User: I want to learn what makes a binder better against one target, the SCP domain-containing protein from Asparagus officinalis. The sequence, which may be one domain of it, is this: MAYSSHLALALALLLMTIQLTTAHYSRKDFVDAHNAARKKVGVNPVKWDSELESYAKDYAKKQMGNCKPISYSHGDYGENIFWGKHDRYDEWDVVHSWTSEKKYYHYKDNSCDHGKECGHYKQVVWGKTKKIGCAYKKCDGGAIYVVCEYYPKGNVEGEWPY
The starting binder is a 74-residue minibinder: RKFTYEERKRRSDELLKSRGYAPDSSMAKQFASAVRLFGEGNPDDEPIIESLFESINDDLLSDEDREFLRDLIQ

Computed backbone of the complex, before any changes:
Amino acid sequence: MAYSSHLALALALLLMTIQLTTAHYSRKDFVDAHNAARKKVGVNPVKWDSELESYAKDYAKKQMGNCKPISYSHGDYGENIFWGKHDRYDEWDVVHSWTSEKKYYHYKDNSCDHGKECGHYKQVVWGKTKKIGCAYKKCDGGAIYVVCEYYPKGNVEGEWPY
Amino acid sequence: RKFTYEERKRRSDELLKSRGYAPDSSMAKQFASAVRLFGEGNPDDEPIIESLFESINDDLLSDEDREFLRDLIQ
């Protein structure tokens, strides 16, 4: 009588194990990666927020094809986007793709090297930002799209991140 | 090329642990990511790898320690 219950549970546990070994995005790792970078510049840590996560999920779902060209939602949140050609980047890789811009950033006058972008780095370390929420989508051709939402938004004209 | 991924990871974990970094610490996780990406050999990852390596610049690591770690990922 319970043969299907035990088999079904065993199959479900096996399938969950397979899925857990292929999933590599967690709320904790996104928060920890941000807070490692924020600690280096002396700003308060961020916390995960489910409303920002839901916004990120909804926006990620709208991406089509291979998720290029990259477009931003233009909402009331700060927003960082990562696109990888293959699904092989973890949260630390994604956040470091954004903080790699630090080498182009000049704190003294809040400027960025000519022809470069610094806005992703500045948002990661934006001192007034208190909350984050992130999501991803597996895109056509094996690409990966990751979006993080930030509140309060950073990159406010004329303001320093820290 | 000098070492396999497993050997790079083992050597870096041993050094970091000997300097007081727990295996689940941000320091250990960041370098583990750099080792993994380096071993995969995609040149597009170089800015990520360099940023991960820059994050291991800490008071508990000597210049010799950092040189040893850099040799593992170049």
How does it sit?

Reply: Every structure and every binding outcome we discuss is computed; nothing has been measured. In the model, the binder lays helices 2 and 3 against a mostly helical patch of the target. On helix 2, the binder's Ser26, Lys29 and Gln30 lie against the target's Trp92, and Lys29 also forms a salt bridge with Asp29, though it sits near the like-charged Lys28. Ser33 hydrogen-bonds to Asp90, Arg36 pairs with Asp90 and Asp93, and Glu40 pairs with Arg88. In the loop that follows, Asn42 rests on Arg88. On helix 3, Asp45 meets Arg88 and Tyr89, Ile48 nestles among Tyr89, Asp93 and Ser97, and Ser51 and Leu52 meet His96.

User: The first step puts tryptophan in place of Asn42, in the loop, and glutamine in place of Ser51, on helix 3. Is this variant predicted to be a stronger binder?

Reply: No, it's predicted to be a much weaker one, so the starting design remains the best design so far. Asn42 had rested on the target's Arg88, while Ser51 had hydrogen-bonded to His96 and Thr99. The variant's modelled pose is too uncertain to say what replaces those contacts. Both new side chains are bulkier, which may be hard to fit, but the edits came together and neither can be blamed alone.

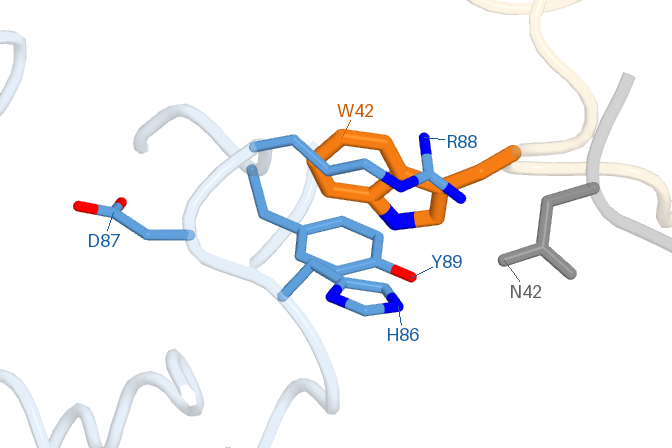
Tryptophan in place of Asn42, laid onto the earlier design's pose, near the target's His86, Asp87, Arg88 and Tyr89; the old side chain is gray, the new one orange and the target's residues blue. Only one of the repeated predictions is pictured each time, with dashes for its possible hydrogen bonds; only those that persist from model to model count as bonds in the text.

User: Next, isoleucine in place of Gln30, on helix 2, and valine in place of Ser51. How does that look for predicted binding?

Reply: Poor; binding is predicted to deteriorate badly, and the pair is dropped. Gln30 had touched Trp92 and hydrogen-bonded to His96, and Ser51 had its own hydrogen bonds to His96 and Thr99. Isoleucine and valine have hydrocarbon side chains that can't make such bonds, a likely part of the problem. The new pose is unreliable, though, and the two effects can't be separated.

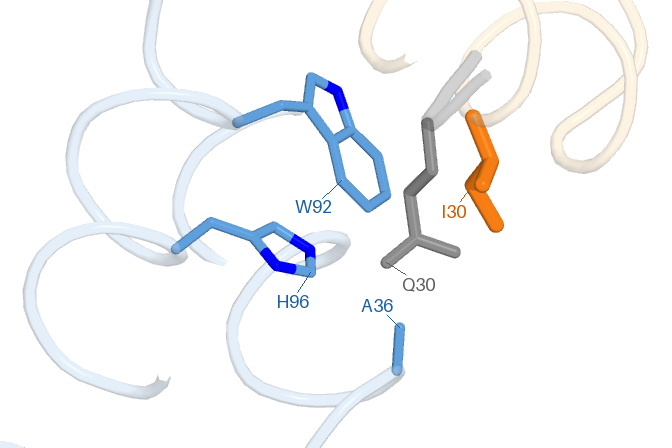
Isoleucine in place of Gln30, laid onto the earlier design's pose, near the target's Ala36, Trp92 and His96.

User: The next step has aspartate in place of Pro23, in the loop before helix 2, and proline in place of Ser26, at the start of that helix. Is this variant predicted to bind the target less well than the best design so far?

Reply: No; better binding is predicted, and both edits are carried forward. Residue 23 has no steady contact with the target before or after. Residue 26 lies against Trp92 either way, and proline offers that aromatic ring a less polar surface than serine does, which may help. The pair was tested together, so the gain can't be assigned to either.

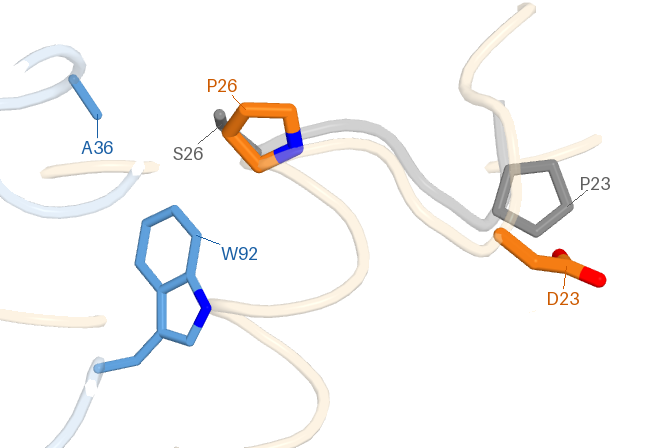
Proline in place of Ser26 and aspartate in place of Pro23, with the target's Ala36 and Trp92.

User: From that new design, take alanine in place of Leu52 and aspartate in place of Glu54, both on helix 3. Tell me whether this is predicted to leave the binder binding the target better or worse than the best design so far.

Reply: Worse, and by a large margin in the prediction, so neither edit is kept. Residue 52 still touches His96, but alanine has far less side chain to cover it, a plausible cost. Asp54 gains a hydrogen bond to Lys40 through its backbone, where Glu54 had only a marginal contact. Nearby, Gln30 loses its hydrogen bond to His96, and Ser51's bonding to His96 is reduced to that residue's backbone. The two edits' shares remain unknown.

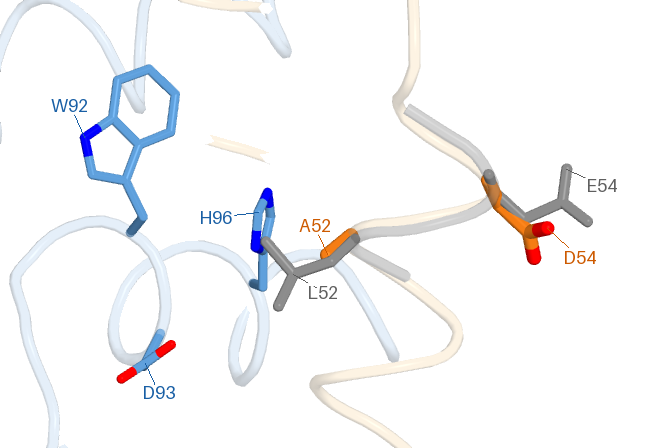
Alanine in place of Leu52 and aspartate in place of Glu54, with the target's Trp92, Asp93 and His96.

User: Now phenylalanine in place of Ser33, on helix 2, with valine in place of Ile48, on helix 3. Is it predicted to be a stronger binder?

Reply: No, it's predicted to be far weaker, and the best design so far stands. Ser33 had hydrogen-bonded to Asp90, and Ile48 had filled the space by Tyr89, Asp93 and Ser97. Phenylalanine can't replace that hydrogen bond, and it puts a large nonpolar ring near an acid, which may hurt. Valine is only slightly smaller than isoleucine, but with no dependable pose, its part can't be judged.

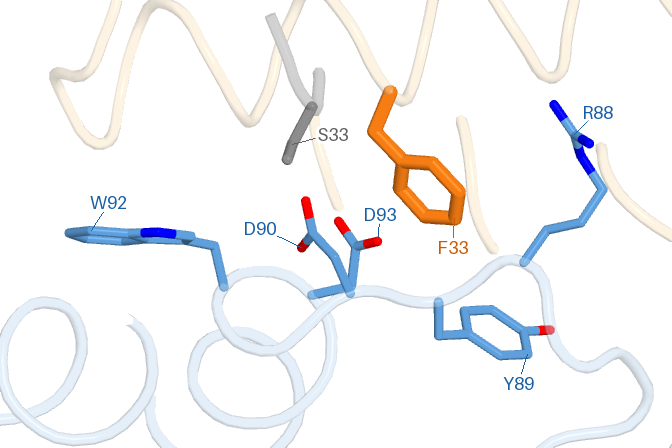
Phenylalanine in place of Ser33, with the target's Arg88, Tyr89, Asp90, Trp92 and Asp93.

User: How does glycine in place of Glu40, at the end of helix 2, together with asparagine in place of Glu46, on helix 3, look for predicted binding?

Reply: Poor; a large loss of binding is predicted, and both edits are set aside. Glu40 had formed a salt bridge with the target's Arg88, and glycine has no side chain to form one. That fits the loss, though Glu46, which had no steady contact with the target, changed as well. The variant's pose is too uncertain to settle the matter.

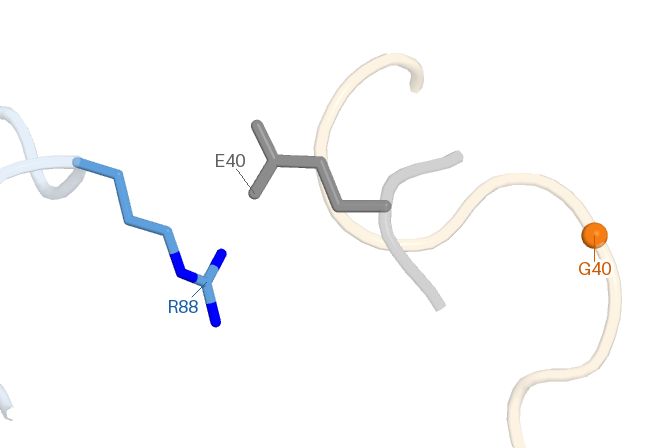
Glycine in place of Glu40, laid onto the earlier design's pose, near the target's Arg88.

User: Then phenylalanine in place of Lys29 and tryptophan in place of Glu40, both on helix 2. Is the predicted binding weaker than that of the best design so far?

Reply: Yes, the prediction is for much weaker binding, and the design stays as it was. Lys29 had paired with the target's Asp29 while lying along Trp92, and Glu40 had paired with Arg88. Both replacements are uncharged, so neither can restore its salt bridge, the likeliest reason for the drop. Again the pose is unreliable and the edits are not separated.

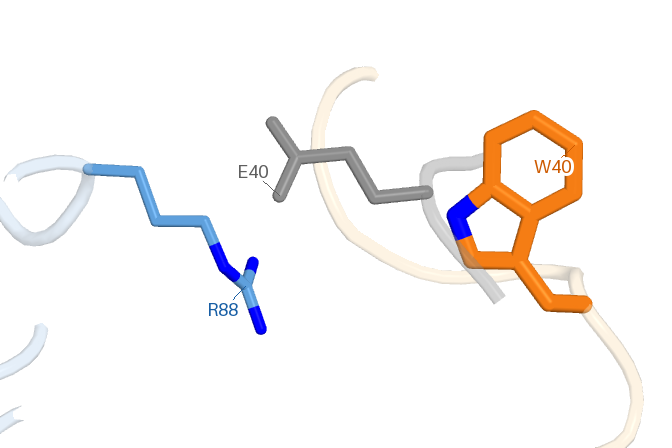
Tryptophan in place of Glu40, laid onto the earlier design's pose, near the target's Arg88.

User: Next is a single edit, aspartate in place of Asn42. Is it predicted to leave the binder binding better or worse than the best design so far?

Reply: Worse, by a wide margin in the prediction, so Asn42 stays for now. Yet the modelled contacts look respectable: Asp42 forms a salt bridge with the target's Lys85, and the binder's Asp44 forms another. Against that, Asp45 gives up its salt bridge with Arg88 for a hydrogen bond to His86. That exchange may cost something, but it doesn't clearly explain so large a fall.

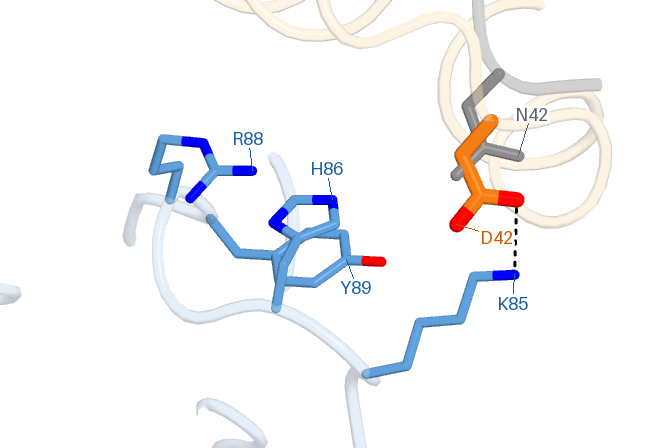
Aspartate in place of Asn42, with the target's Lys85, His86, Arg88 and Tyr89.

User: What if the same aspartate in place of Asn42 comes with lysine in place of Ser12, on helix 1? Is that variant predicted to be a stronger binder?

Reply: Yes, it's predicted to be far stronger, and both edits are carried forward. Asp42 and Asp44 again pair with Lys85, and the binder's Asp59 now pairs with Lys40. Some contacts go: Leu37 leaves Tyr89, Asp45 loses Arg88, and Ser51 loses its backbone hydrogen bond to His96. Lys12 is the only difference from the previous variant, so the reversal depends on it, yet it has no steady contact with the target. The contacts don't show how it helps.

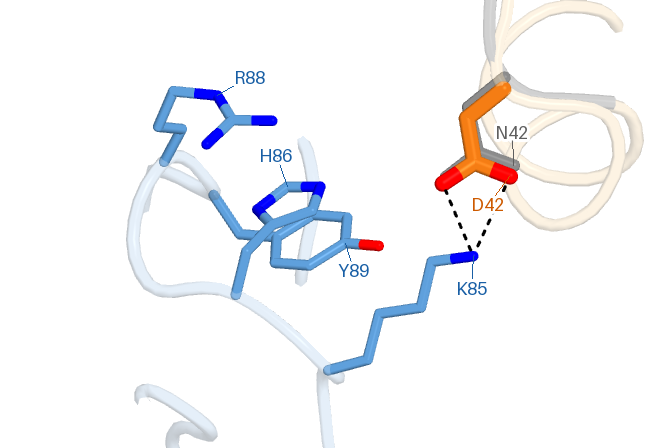
Aspartate in place of Asn42, in the variant that also has lysine in place of Ser12, with the target's Lys85, His86, Arg88 and Tyr89.

User: From there, how does glutamine in place of Glu46 look for predicted binding?

Reply: Poor; binding is predicted to deteriorate sharply, and Glu46 is kept. Neither side chain has a steady contact with the target. Elsewhere, Asp59 loses its salt bridge with Lys40, while Leu37 regains Tyr89 and Ser51 regains its backbone hydrogen bond to His96. The edit removes a negative charge from a binder facing many lysines, which may matter, but the contacts alone don't account for the size of the loss.

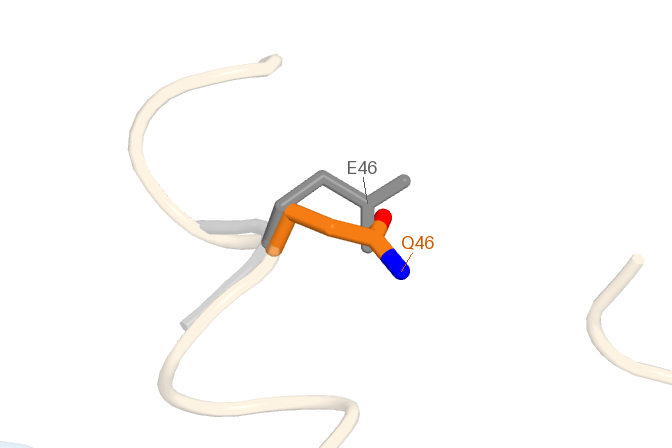
Glutamine in place of Glu46 on helix 3, with no target residue close enough to be drawn.

User: Consider phenylalanine in place of Pro26. Is this variant predicted to bind less well than the best design so far?

Reply: Yes, far weaker binding is predicted, so Pro26 remains. Phenylalanine does reach the target, touching Ala36 as well as Trp92. But Gln30 loses Trp92, Ser33 loses its hydrogen bond to Asp90, and Glu40 loses its salt bridge with Arg88. The bulkier ring probably gains its own contact at its neighbors' expense.

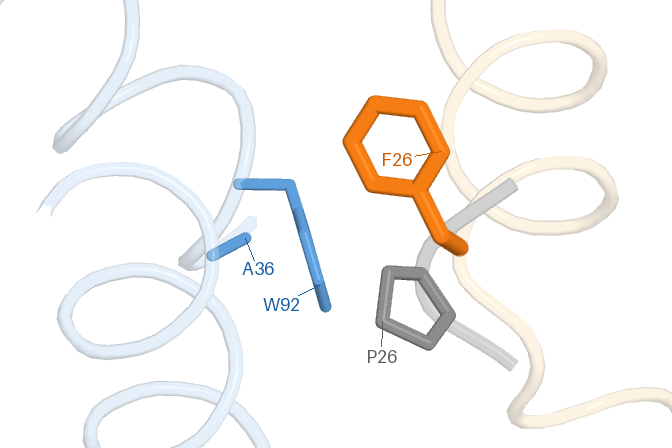
Phenylalanine in place of Pro26, with the target's Ala36 and Trp92.

User: Tell me whether glutamine in place of Ile48 is predicted to leave the binder better or worse than the best design so far.

Reply: Worse, with a large predicted loss, and Ile48 stays. It sits against Tyr89, Asp93 and Ser97, in the middle of the helix 3 contacts. Glutamine is polar and probably pays a price for being buried there. The model no longer gives a trustworthy pose, so the new contacts can't be described.

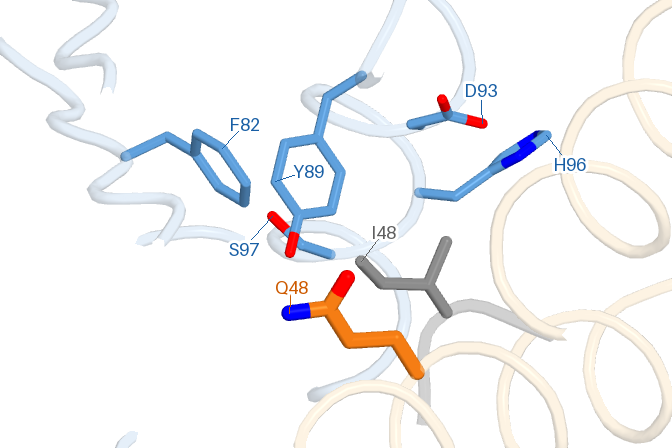
Glutamine in place of Ile48, near the target's Phe82, Tyr89, Asp93, His96 and Ser97.

User: Now glutamate in place of Leu61, in the loop after helix 3. Is it predicted to be a stronger binder?

Reply: Yes, stronger by prediction, and the edit is carried forward. Neither leucine nor glutamate has a steady contact with the target here, and no other contact changes notably. An added negative charge could suit a lysine-rich target from a distance, but that is only a guess; the contacts don't explain the gain.

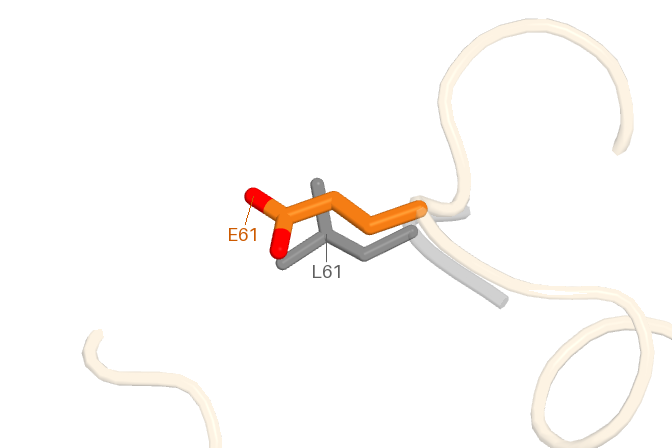
Glutamate in place of Leu61, with no target residue close enough to be drawn.

User: How does glutamate in place of Asp42 look for predicted binding?

Reply: Unfavorable; binding is predicted to weaken, though less drastically than in many earlier steps, and Asp42 is kept. Glutamate keeps the negative charge but trades the salt bridge with Lys85 for one with Arg88, merely resting against Lys85. Ser33 also loses a hydrogen bond to Asp93, and Ser51 loses one to Thr99. The longer side chain seems to suit this spot less well.

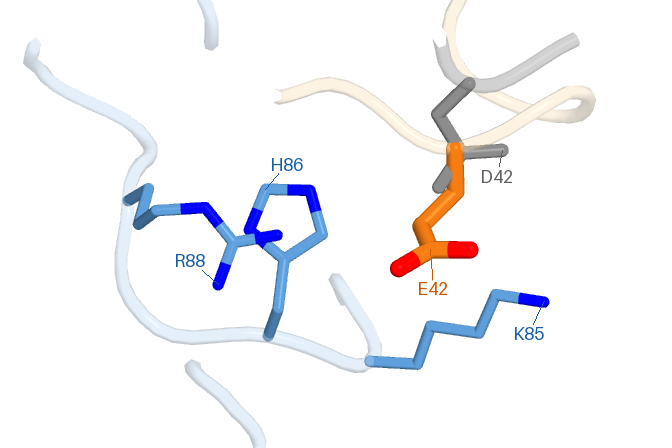
Glutamate in place of Asp42, with the target's Lys85, His86 and Arg88.

User: And leucine in place of Asp58, near the end of helix 3? Is the predicted binding weaker than that of the best design so far?

Reply: Yes, the prediction is for much weaker binding, and Asp58 stays. It had only a marginal contact with the target's Lys40, but with leucine the whole modelled pose shifts. Asp59 loses its salt bridge with Lys40, Ser51 loses its hydrogen bond to Thr99, and Ser55 gains one to Lys40. Swapping an acid for a nonpolar residue near a lysine is a likely drawback.

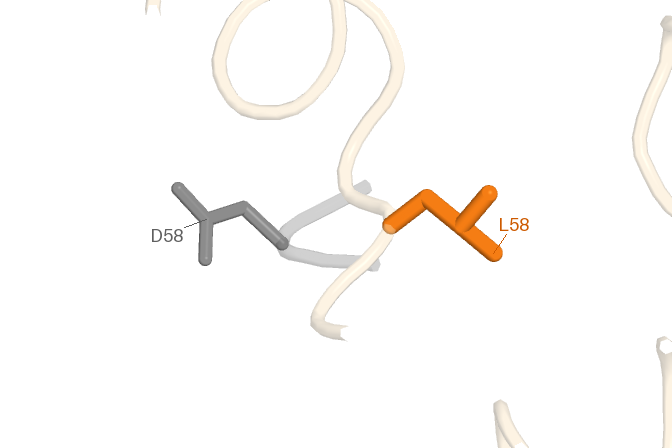
Leucine in place of Asp58, with the old binder laid onto the new pose and no target residue close enough to be drawn.

User: Take asparagine in place of Ile48. Is it predicted to leave the binder better or worse than the best design so far?

Reply: Worse, again by a large predicted margin, so Ile48 is retained. Like glutamine, asparagine puts a polar side chain where isoleucine had lain against Tyr89, Asp93 and Ser97, and the pose again becomes unreliable. A nonpolar side chain seems to be needed here.

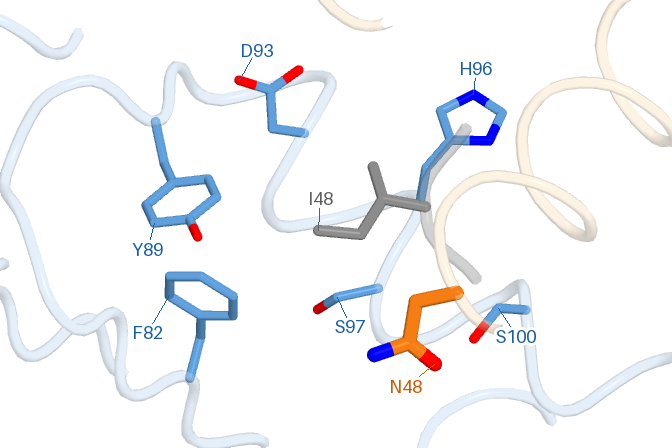
Asparagine in place of Ile48, laid onto the earlier design's pose, near the target's Phe82, Tyr89, Asp93, His96, Ser97 and Ser100.

User: So which design ends up best?

Reply: The one with glutamate at 61, which also carries Lys12, Asp23, Pro26 and Asp42. It is predicted to bind far better than the starting design. Its sequence is: RKFTYEERKRRKDELLKSRGYADDSPMAKQFASAVRLFGEGDPDDEPIIESLFESINDDLESDEDREFLRDLIQ

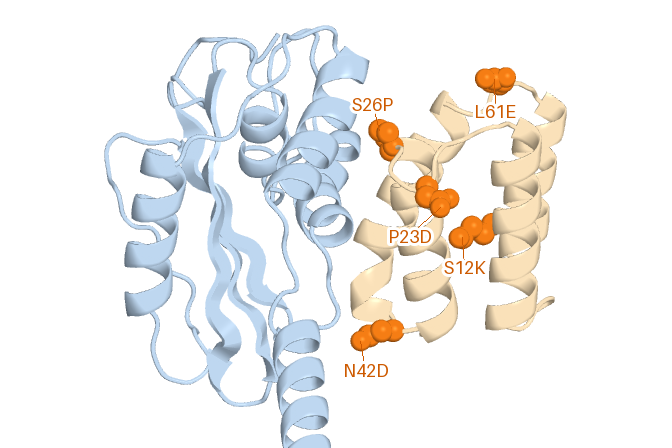
The whole final complex, with the target in pale blue, the binder in pale orange and the side chains that differ from the start as orange spheres.

User: What does this target want from a binder?

Reply: The predictions favor a helix 2 that covers Trp92 with Pro26, Lys29 and Gln30, then meets charge with charge: Lys29 to the target's Asp29, Arg36 to Asp90 and Asp93, Glu40 to Arg88. Ser33 adds small, polar hydrogen bonding to those two aspartates. At 26, compact proline is favored over bulky phenylalanine.

On helix 3, position 48 wants isoleucine: both polar replacements fail alone in the predictions, while valine was tried only alongside another edit. Ser51 and Leu52 cover His96, and changes there look risky, though each came with a second edit. The same doubt applies to changes at 29, 30, 33 and 40.

Acids suit the lysines around the edge: Asp42 and Asp44 for Lys85, Glu50 for Lys103, Asp59 for Lys40. At 42, aspartate is favored over glutamate, but it helped the prediction only with Lys12 present. Keep Glu46 and Asp58 too, despite their slight or absent contacts. Avoid polar residues at 48, bulk at 26 and loss of acids on helix 3, and remember that Lys12 and Glu61 improve the prediction without touching the target in any steady way.